# Designing an antibody Fv against a WXG100 family protein

The target was a WXG100 family type VII secretion protein from Nocardiaceae, possibly a single domain of it. The site was a helical surface bearing the acidic residues of the target, such as aspartates and glutamates, alongside hydrophobic and basic side chains.

Target sequence: MRKQMTQSRCAYRFSTLSESEAEFAVELDGLQTLATRLDGLIESIDRNVAELSAQAASVRSYWTGEAADAYTERHLAWHAAVSELTDEIFNVQARLRNAHHQYSDAVATNLRMLGRG

Starting Fv: VH: EVQLVESGGGLVQPGGSLRLSCVASGFTFGYYQLNWVRQAPGKGLEWLSYILELGSRKYYADSVKGRFTISRDNAKNSMYLQMNSLRAEDTAVYYCVRKKRYFGLGIYINYFDSWGQGTLVTVSS VL: DIVMTQSPLSLPVTPGEPASISCRSSQSLYFSVKAYLDWYLQKPGQSPQLLIYLASNRASGVPDRFSGSGSGTDFTLKISRVEAEDVGVYYCMQSFDLPTFGQGTRLEIK

Computed backbone of the complex, before any changes:
């Protein structure tokens, strides 16, 4: 711990900032957890899209005609819908990344101000 | 073989308009997001825009927002860039670029795996 | 927009010697366990090709003499032994938000 005069004013500042830091840390932890779960969801979706698209391409290498064209049209529609969903999830995650960044900067700024003063 | 062929570049006066085209072959066009990237002579790369598979969402760099419009016609395996209110700083080679989907990471990685040869746009009096 | 700053902008290197290129972002590119920073090489007369994605992962077909490191705002591309085929312009690019490229670093053989 620091010296008496510095400790007294620093203890007050540390205590106040510690409570603020704990609130920021809890919000940062919550944002981190949500972003991590969204990463897992996006990765699962991307694997499934990649696997199904590969199977669709393989089937089309030997299957032709009107029914095969209809199948391709339906698969493209499905792929586009999933792509829109993942784009929305990415946009949500981008907002979470930006919010996390802003909170992290605010915490770092408060720590620098505290260290200075 | 994946191919992207840009066209429509040329000389245009400031304030003018130009429409670039990109024709794709060798892959199923509707499965891919597409991008425009430019490179001014002697300068670095600048990402400009991308468009989702069906054109439902479109994104632009601040430098071109409001002046450029990306579009696609999947029936023609084609993507377009309508450029309005052109400025001298828009002089560049313009590339059509495909985004590769990486297993498990594709949505977060702007992995540009296929680039066209580019088309030159010169904005000069 | 996230500004990407590369240094040096010109890098003459003797063949067989190491090279190092720095990239700095105007804000952190690190989130969760990922650093959203990629490296591209544009060889003379060619289109850009991906070297490194997510700060440290080599793209398919990239020799292991290329390595990437860094997190937050400071990133480095290293070439352990420069070869003649490595000449070109190296770009960092962030994908934390809408993409932006660094200015490029021209690597040349002395």
């Amino acid at each position: 711990m620091r010296k008496q005069m510095t400790q007294s004013r620093c203890a007050y500042r540390f205590s106040t900032l510690s409570e603020s830091e704990a609130e920021f840390a809890v919000e940062l932890d919550g944002l981190q957890t949500l972003a991590t779960r969204l990463d897992g969801l996006i990765e699962s979706i991307d694997r499934n899209v990649a696997e199904l698209s590969a199977q669709a391409a393989s089937v089309r290498s030997y299957w032709t005609g009107e029914a095969a064209d209809a199948y391709t049209e339906r698969h493209l529609a499905w792929h586009a819908a999933v792509s829109e969903l993942t784009d929305e999830i990415f946009n949500v995650q981008a907002r979470l990344r930006n919010a996390h960044h802003q909170y992290s900067d605010a915490v770092a700024t408060n720590l620098r101000m505290l260290g200075r003063g | 073989e994946v191919q992207l062929v840009e066209s429509g570049g040329g000389l245009v006066q400031p304030g003018g308009s130009l429409r670039l085209s990109c024709v794709a072959s060798g892959f199923t066009f509707g499965y891919y997001q597409l991008n425009w990237v430019r490179q001014a002579p002697g300068k670095g790369l600048e990402w400009l825009s991308y468009i989702l598979e069906l054109g439902s969402r479109k994104y632009y760099a601040d430098s071109v927002k409001g002046r450029f419009t990306i579009s696609r016609d999947n029936a023609k395996n084609s993507m377009y860039l309508q450029m309005n209110s052109l400025r001298a700083e828009d002089t560049a080679v313009y590339y059509c670029v495909r985004k590769k989907r990486y297993f498990g990471l594709g949505i977060y990685i702007n992995y540009f795996d296929s680039w066209g040869q580019g088309t030159l746009v010169t904005v000069s009096s | 927009d996230i500004v990407m700053t590369q240094s040096p902008l010109s890098l003459p290197v003797t063949p067989g010697e190491p090279a190092s290129i720095s990239c700095r972002s105007s804000q952190s590119l690190y989130f969760s366990v990922k650093a959203y920073l990629d490296w591209y090489l544009q060889k003379p007369g060619q289109s850009p090709q991906l070297l490194i994605y997510l700060a440290s992962n080599r793209a398919s077909g990239v020799p292991d003499r290329f390595s990437g490191s860094g997190s937050g705002t400071d990133f480095t591309l290293k070439i352990s032994r420069v070869e003649a085929e490595d000449v070109g312009v190296y770009y960092c690019m962030q994908s934390f938000d809408l993409p932006t490229f660094g200015q490029g670093t021209r690597l040349e053989i002395k």

All structures, gains, losses and ties here were computed, not measured. Numbering is sequential along each chain. Binder residues are marked heavy or light, and all others belong to the target. Each variant was compared with the parent sequence, meaning the best design at that point.

## Heavy Tyr31 to Arg; light Phe31 to His, Val33 to Tyr, Lys34 to Gln

Heavy Tyr31 lay against His75, Leu76 and His79, and light Phe31 against Ala35, Arg97 and His100. Light Lys34 formed salt bridges with Asp39 and Glu43, while light Val33 had no stable contact. The variant was predicted to underperform the parent sequence by far. It could not be placed reliably, so the cause remained unclear.

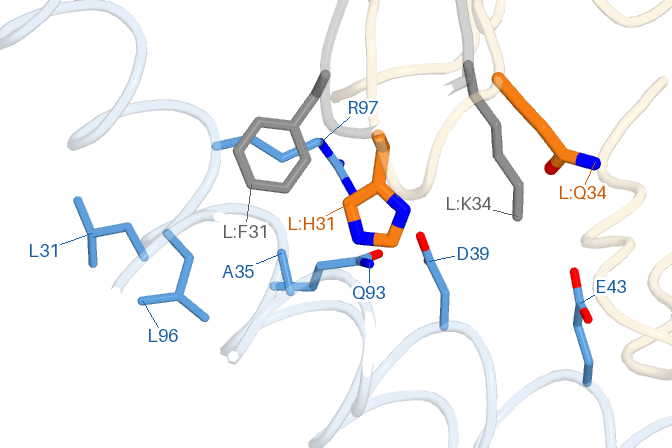
Light Phe31 to His and Lys34 to Gln, laid onto the earlier pose near Ala35, Asp39, Glu43 and Arg97, with old side chains gray, new ones orange and target residues blue. Throughout, dashed lines are the polar contacts of just the one model drawn; the discussion ignores those that don't recur across predictions.

## Heavy Glu53 to Pro

This CDR-H2 glutamate rested on His79 and hydrogen-bonded to Ser83. Of the two designs, the variant was the better predicted binder, and it became the parent sequence. The pose shifted, with the proline against Ser83 and Glu84 and heavy Tyr50 bonding to Asn91. Removing a negative charge near Glu84 and Asp87 may have helped, as may stiffening the loop.

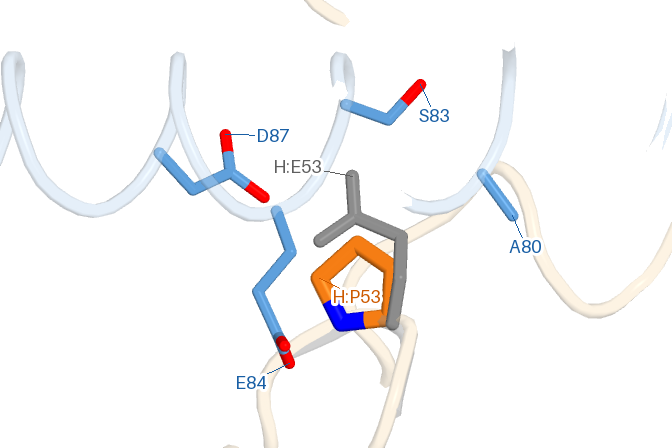
Heavy Glu53 to Pro near Ser83, Glu84 and Asp87, with the old binder laid onto the new pose.

## Light Phe96 to Gln

This CDR-L3 residue leaned on Arg97 and bonded to it through the backbone. In the model, the swap left binding essentially unaffected, and it was not kept. Glutamine preserved both interactions and added hydrogen bonds to Arg97 and Asn98, suggesting that a ring was not essential here.

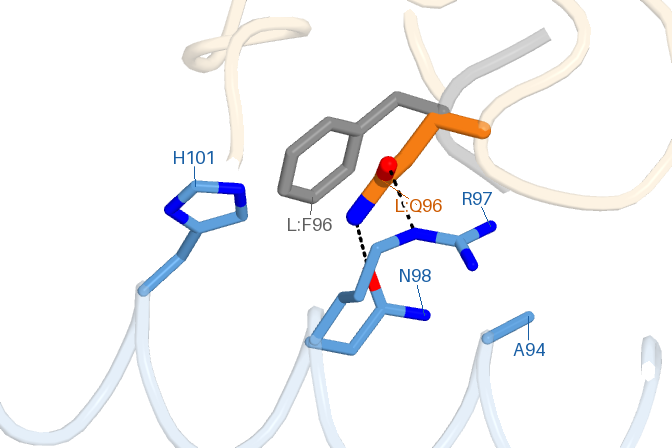
Light Phe96 to Gln beside Arg97, Asn98 and His101.

## Heavy Leu52 to Thr

The CDR-H2 leucine sat against Glu84, Asp87 and Glu88. After the swap, the binder was expected to hold the target more tightly, and threonine was carried forward. It hydrogen-bonded to Glu84 and still touched Asp87, which gained a bond from heavy Gln33. A small hydroxyl side chain probably suited these carboxylates better than a hydrocarbon.

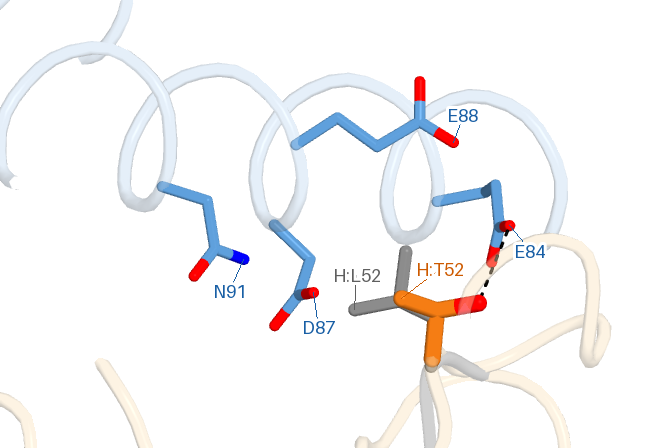
Heavy Leu52 to Thr among Glu84, Asp87 and Glu88.

## Heavy Phe103 to Tyr; light Phe31 to Ser, Ser95 to Gly, Phe96 to Tyr

Heavy Phe103 touched Glu43, and light Phe31 covered Gln32, Ala35, Arg97 and His100. Light Ser95 and Phe96 both made backbone bonds to Arg97. Together, the swaps were predicted to reduce affinity sharply and were dropped. Light Ser31 reached only Arg97, light Gly95 lost the backbone bond, and heavy Arg101 and Tyr108 let go of Asp46. These losses plausibly added up, though no swap was isolated.

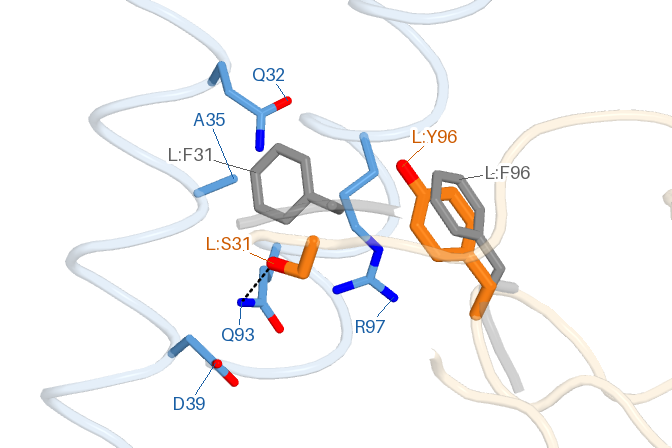
Light Phe31 to Ser and Phe96 to Tyr near Gln32, Ala35 and Arg97, with the old binder laid onto the new pose.

## Heavy Gly30 to Trp, Leu54 to Arg, Phe103 to His; light Phe96 to Gln

Heavy Gly30 grazed Ala80 and Ser83, heavy Leu54 covered Ala80, Ala81 and Glu84, and heavy Phe103 met Glu43. Light Phe96 lay along Arg97, Asn98 and His101. The net effect was a large fall in predicted binding, so the parent sequence stayed. Heavy Arg54 paired with Glu84 but left the alanines, and heavy Gln33 lost Asp87 as the pose moved. Since light Gln96 had been neutral earlier, the heavy swaps were the likelier cause.

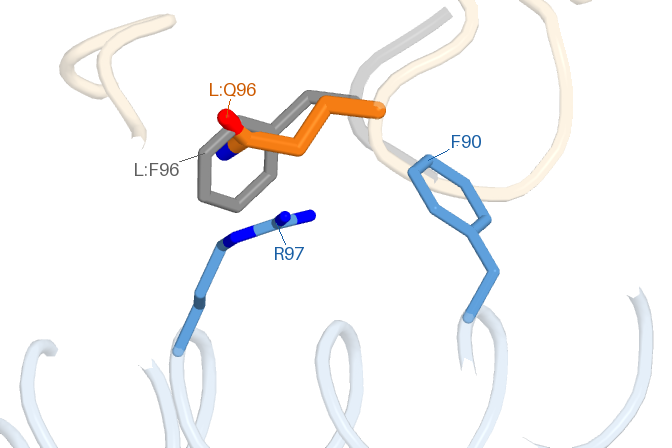
Light Phe96 to Gln near Phe90 and Arg97, with the old binder laid onto the new pose.

## Heavy Ser56 to Ala

This CDR-H2 serine hydrogen-bonded to Glu84 and Glu88. The variant matched the parent sequence in predicted binding and was not adopted. Alanine simply rested on Glu84, implying that the serine's bonds contributed little.

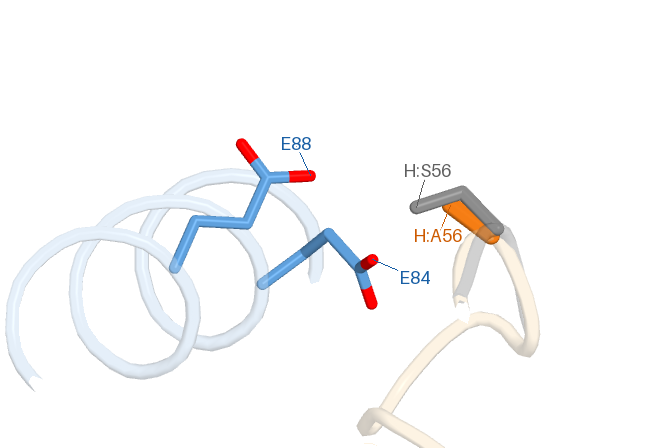
Heavy Ser56 to Ala beside Glu84 and Glu88.

## Heavy Tyr31 to Gly, Leu54 to Gly, Arg57 to Leu, Tyr108 to Phe

Heavy Tyr31 and Leu54 covered the area around Ala80, and heavy Arg57 paired with Glu88. Heavy Tyr108, in CDR-H3, bonded to Asp46 and the backbone of Ile42 and Glu43. The parent sequence remained the better predicted binder of the two. The glycines gave up packing, heavy Leu57 lost the salt bridge, and heavy Phe108 lost the hydrogen bonds. Any of these could have contributed.

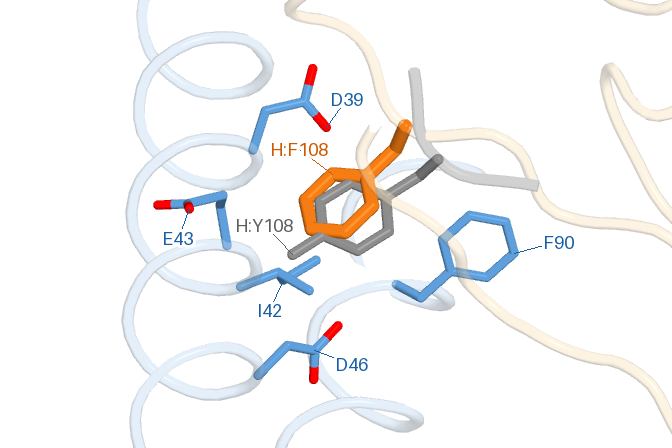
Heavy Tyr108 to Phe near Ile42, Glu43, Asp46 and Phe90.

## Light Tyr36 to Asn

This CDR-L1 tyrosine lay against Arg97 and hydrogen-bonded to it. According to the model, the swap greatly decreased binding, and it was discarded. Asparagine scarcely reached Arg97, and light Ser95 also lost its bond there. The long aromatic side chain probably held the arginine in place for its other partners.

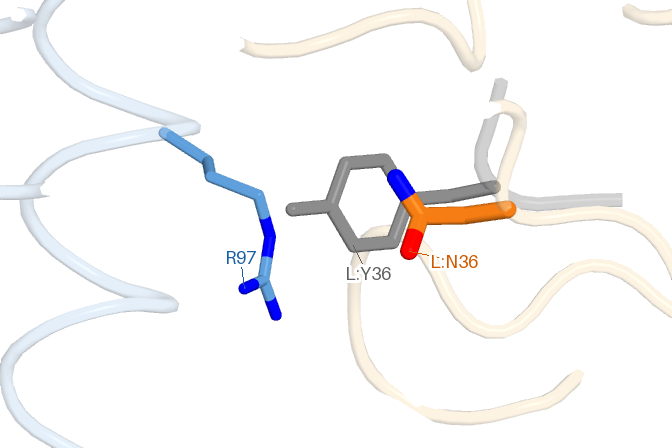
Light Tyr36 to Asn beside Arg97.

## Heavy Ser56 to Asp

The serine, still in place, bonded to Glu84 and Glu88. With the swap, the binder was expected to hold on about as tightly as the parent sequence, which was retained. Aspartate put a like charge beside Glu84 without evident cost. As with alanine, the position appeared tolerant.

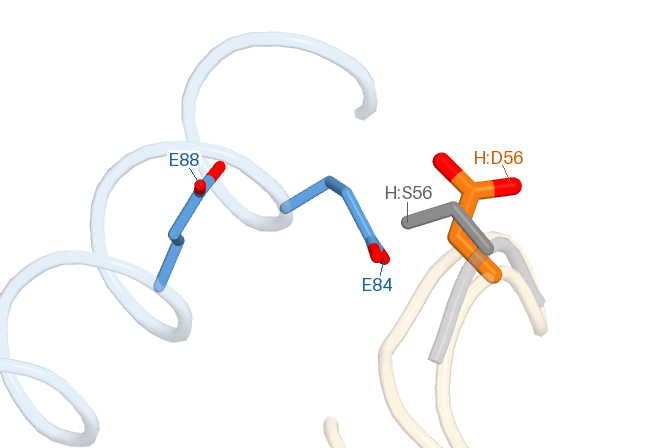
Heavy Ser56 to Asp beside Glu84 and Glu88.

## Heavy Arg101 to Tyr, Tyr108 to Phe; light Phe31 to Leu, Ser32 to His

Heavy Arg101 and Tyr108 both engaged Asp46 and Phe90. Light Phe31 spanned Gln32, Ala35, Arg97 and His100, while light Ser32 brushed Gln32 and Thr36. The set was predicted to preserve affinity and was not taken forward. Heavy Tyr101 hydrogen-bonded to Asp46, heavy Phe108 stayed on Ile42 and Phe90, and light Leu31 kept most of the earlier packing. Similar coverage from different side chains may explain the tie.

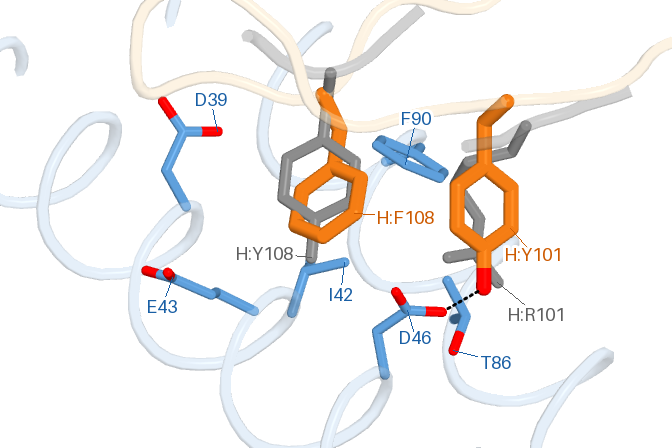
Heavy Tyr108 to Phe and Arg101 to Tyr around Ile42, Asp46, Thr86 and Phe90.

## Heavy Gly30 to His, Leu54 to Ile, Tyr108 to Ser; light Phe31 to Tyr

Heavy Gly30 and Leu54 bordered Ala80, heavy Tyr108 covered Ile42, Glu43, Asp46 and Phe90, and light Phe31 reached from Gln32 to His100. Overall, the swaps lowered computed binding and were set aside. Heavy Ile54 and light Tyr31 maintained the old contacts, the latter adding hydrogen bonds. Heavy Ser108 kept only a bond to Asp46, making the missing ring a plausible but unproven cause.

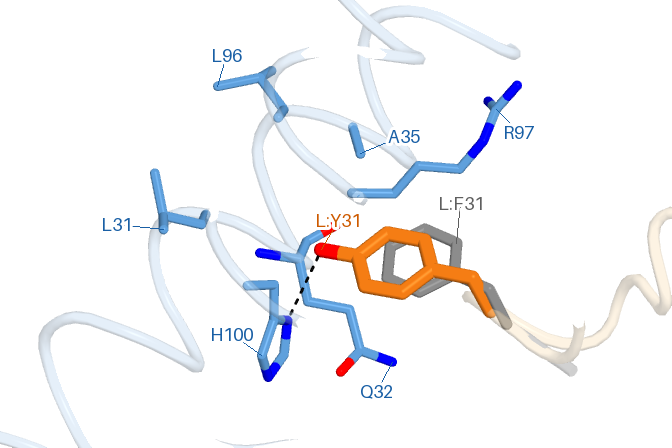
Light Phe31 to Tyr among Gln32, Ala35, Arg97 and His100.

## Light Phe96 to Asp

The phenylalanine lay along Arg97, Asn98 and His101. The variant underperformed the parent sequence in predicted binding and was dropped. Aspartate formed a salt bridge with Arg97 but left the other residues, and heavy Tyr108 lost its bond to Asp46 as the pose shifted. The charge pair apparently did not repay that disturbance.

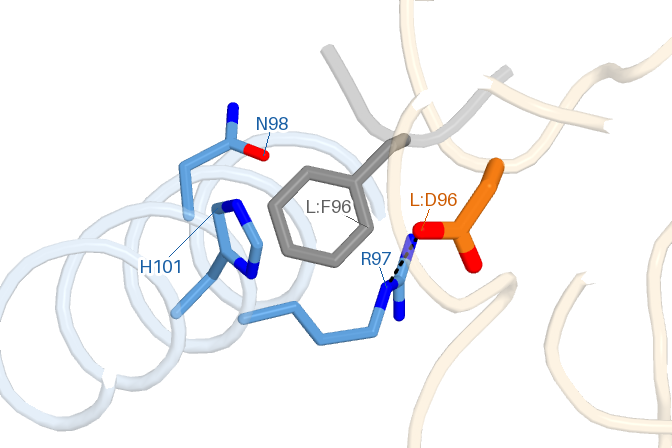
Light Phe96 to Asp beside Arg97, Asn98 and His101.

## Heavy Thr52 to His

The threonine bonded to Glu84 and touched Asp87. Of the two designs, the parent sequence was the stronger modelled binder and was kept. Histidine lay against Glu84, Asp87 and Glu88 much as leucine had, and the bonds from this position and heavy Gln33 disappeared. Small size therefore seemed to matter along with polarity.

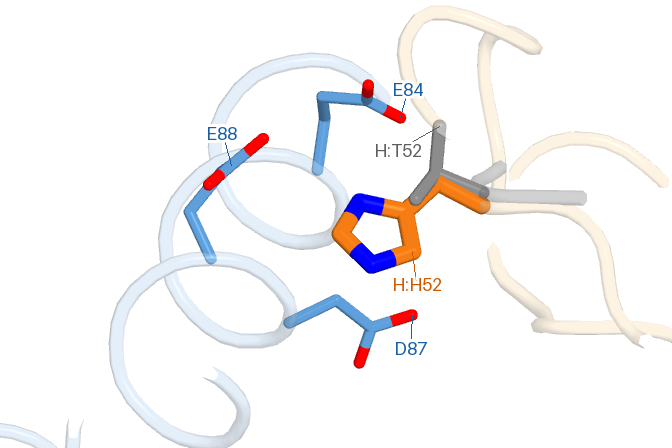
Heavy Thr52 to His among Glu84, Asp87 and Glu88.

## Heavy Tyr31 to Phe, Tyr50 to Ile, Arg101 to Phe, Tyr108 to Arg

Heavy Tyr31 bonded to His79, heavy Tyr50 skimmed Asp87 and Asn91, and heavy Arg101 and Tyr108 shared Asp46 and Phe90. The model indicated decreased binding, so the parent sequence stood. Heavy Arg108 took over the salt bridge to Asp46, but neither it nor heavy Phe101 covered Phe90, and heavy Phe31 lost the His79 bond. Replacing the charge pair alone was apparently insufficient.

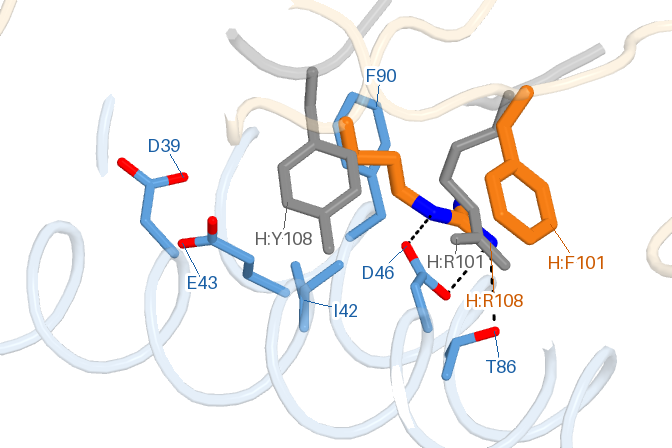
Heavy Tyr108 to Arg and Arg101 to Phe around Ile42, Asp46, Thr86 and Phe90.

## Heavy Gly30 to Ala, Ile107 to Lys; light Ser32 to Ala, Phe96 to Tyr

Heavy Gly30 and light Ser32 made only glancing contacts, heavy Ile107 had no stable partner, and light Phe96 lay along Arg97, Asn98 and His101. After the swaps, the binder was expected to grip more tightly, and all were kept. Light Ala32 settled against Gln32 with a backbone bond, light Tyr96 added a bond to the backbone of Arg97, and light Phe31 reached Leu96. Heavy Ala30 remained peripheral, and heavy Lys107 just brushed Asp39. Closer light-chain contact may have helped, but no swap could be credited alone.

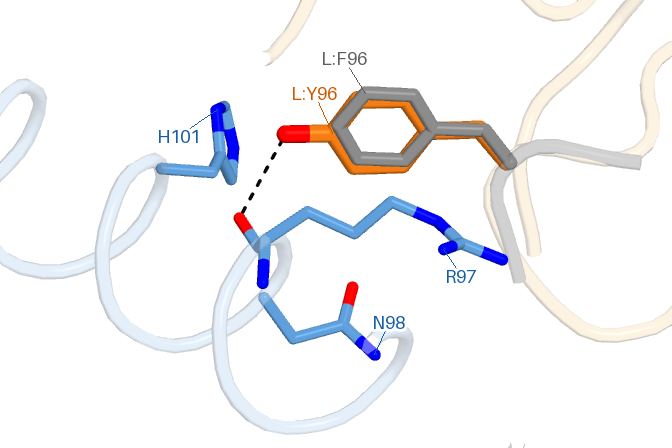
Light Phe96 to Tyr beside Arg97, Asn98 and His101.

## The resulting design

The best design carried heavy Gly30 to Ala, Leu52 to Thr, Glu53 to Pro and Ile107 to Lys, with light Ser32 to Ala and Phe96 to Tyr. It was predicted to bind far better than the starting Fv, with a confidently modelled interface.

Final Fv: VH: EVQLVESGGGLVQPGGSLRLSCVASGFTFAYYQLNWVRQAPGKGLEWLSYITPLGSRKYYADSVKGRFTISRDNAKNSMYLQMNSLRAEDTAVYYCVRKKRYFGLGKYINYFDSWGQGTLVTVSS VL: DIVMTQSPLSLPVTPGEPASISCRSSQSLYFAVKAYLDWYLQKPGQSPQLLIYLASNRASGVPDRFSGSGSGTDFTLKISRVEAEDVGVYYCMQSYDLPTFGQGTRLEIK

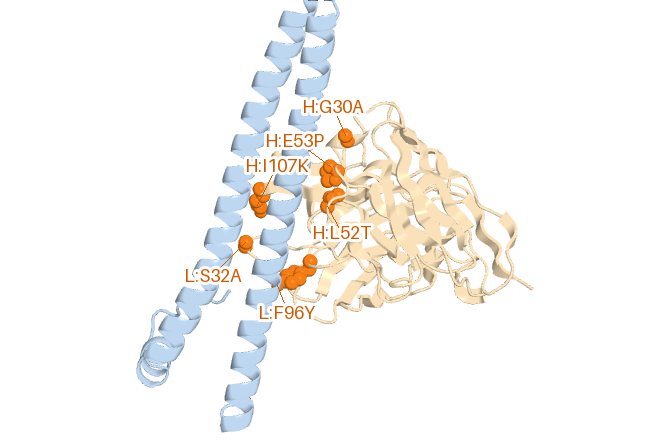
The whole final complex, with the target pale blue, the binder pale orange and side chains that differ from the start as orange spheres.

## What this target wants from a binder

Single swaps gave the clearest guidance. Against Ser83, Glu84 and Asp87, the predictions favored a small hydroxyl side chain at heavy 52 and proline over glutamate at heavy 53. At Arg97, they favored tyrosine at light 36, backed by backbone bonds from light 95 and 96. Heavy 56 tolerated alanine and aspartate, and light 96 tolerated glutamine.

Grouped swaps gave weaker support for a ring at heavy 108 over Ile42 and Phe90, a hydrogen-bond donor at heavy 101 for Asp46, and hydrophobic bulk at heavy 54 and light 31. The better designs also retained heavy Tyr31 on His79, heavy Arg57 on Glu88 and light Lys34 on Asp39.

The predictions argued against bulk at heavy 52, shortening light 36, aspartate at light 96, and trading broad packing for a new salt bridge.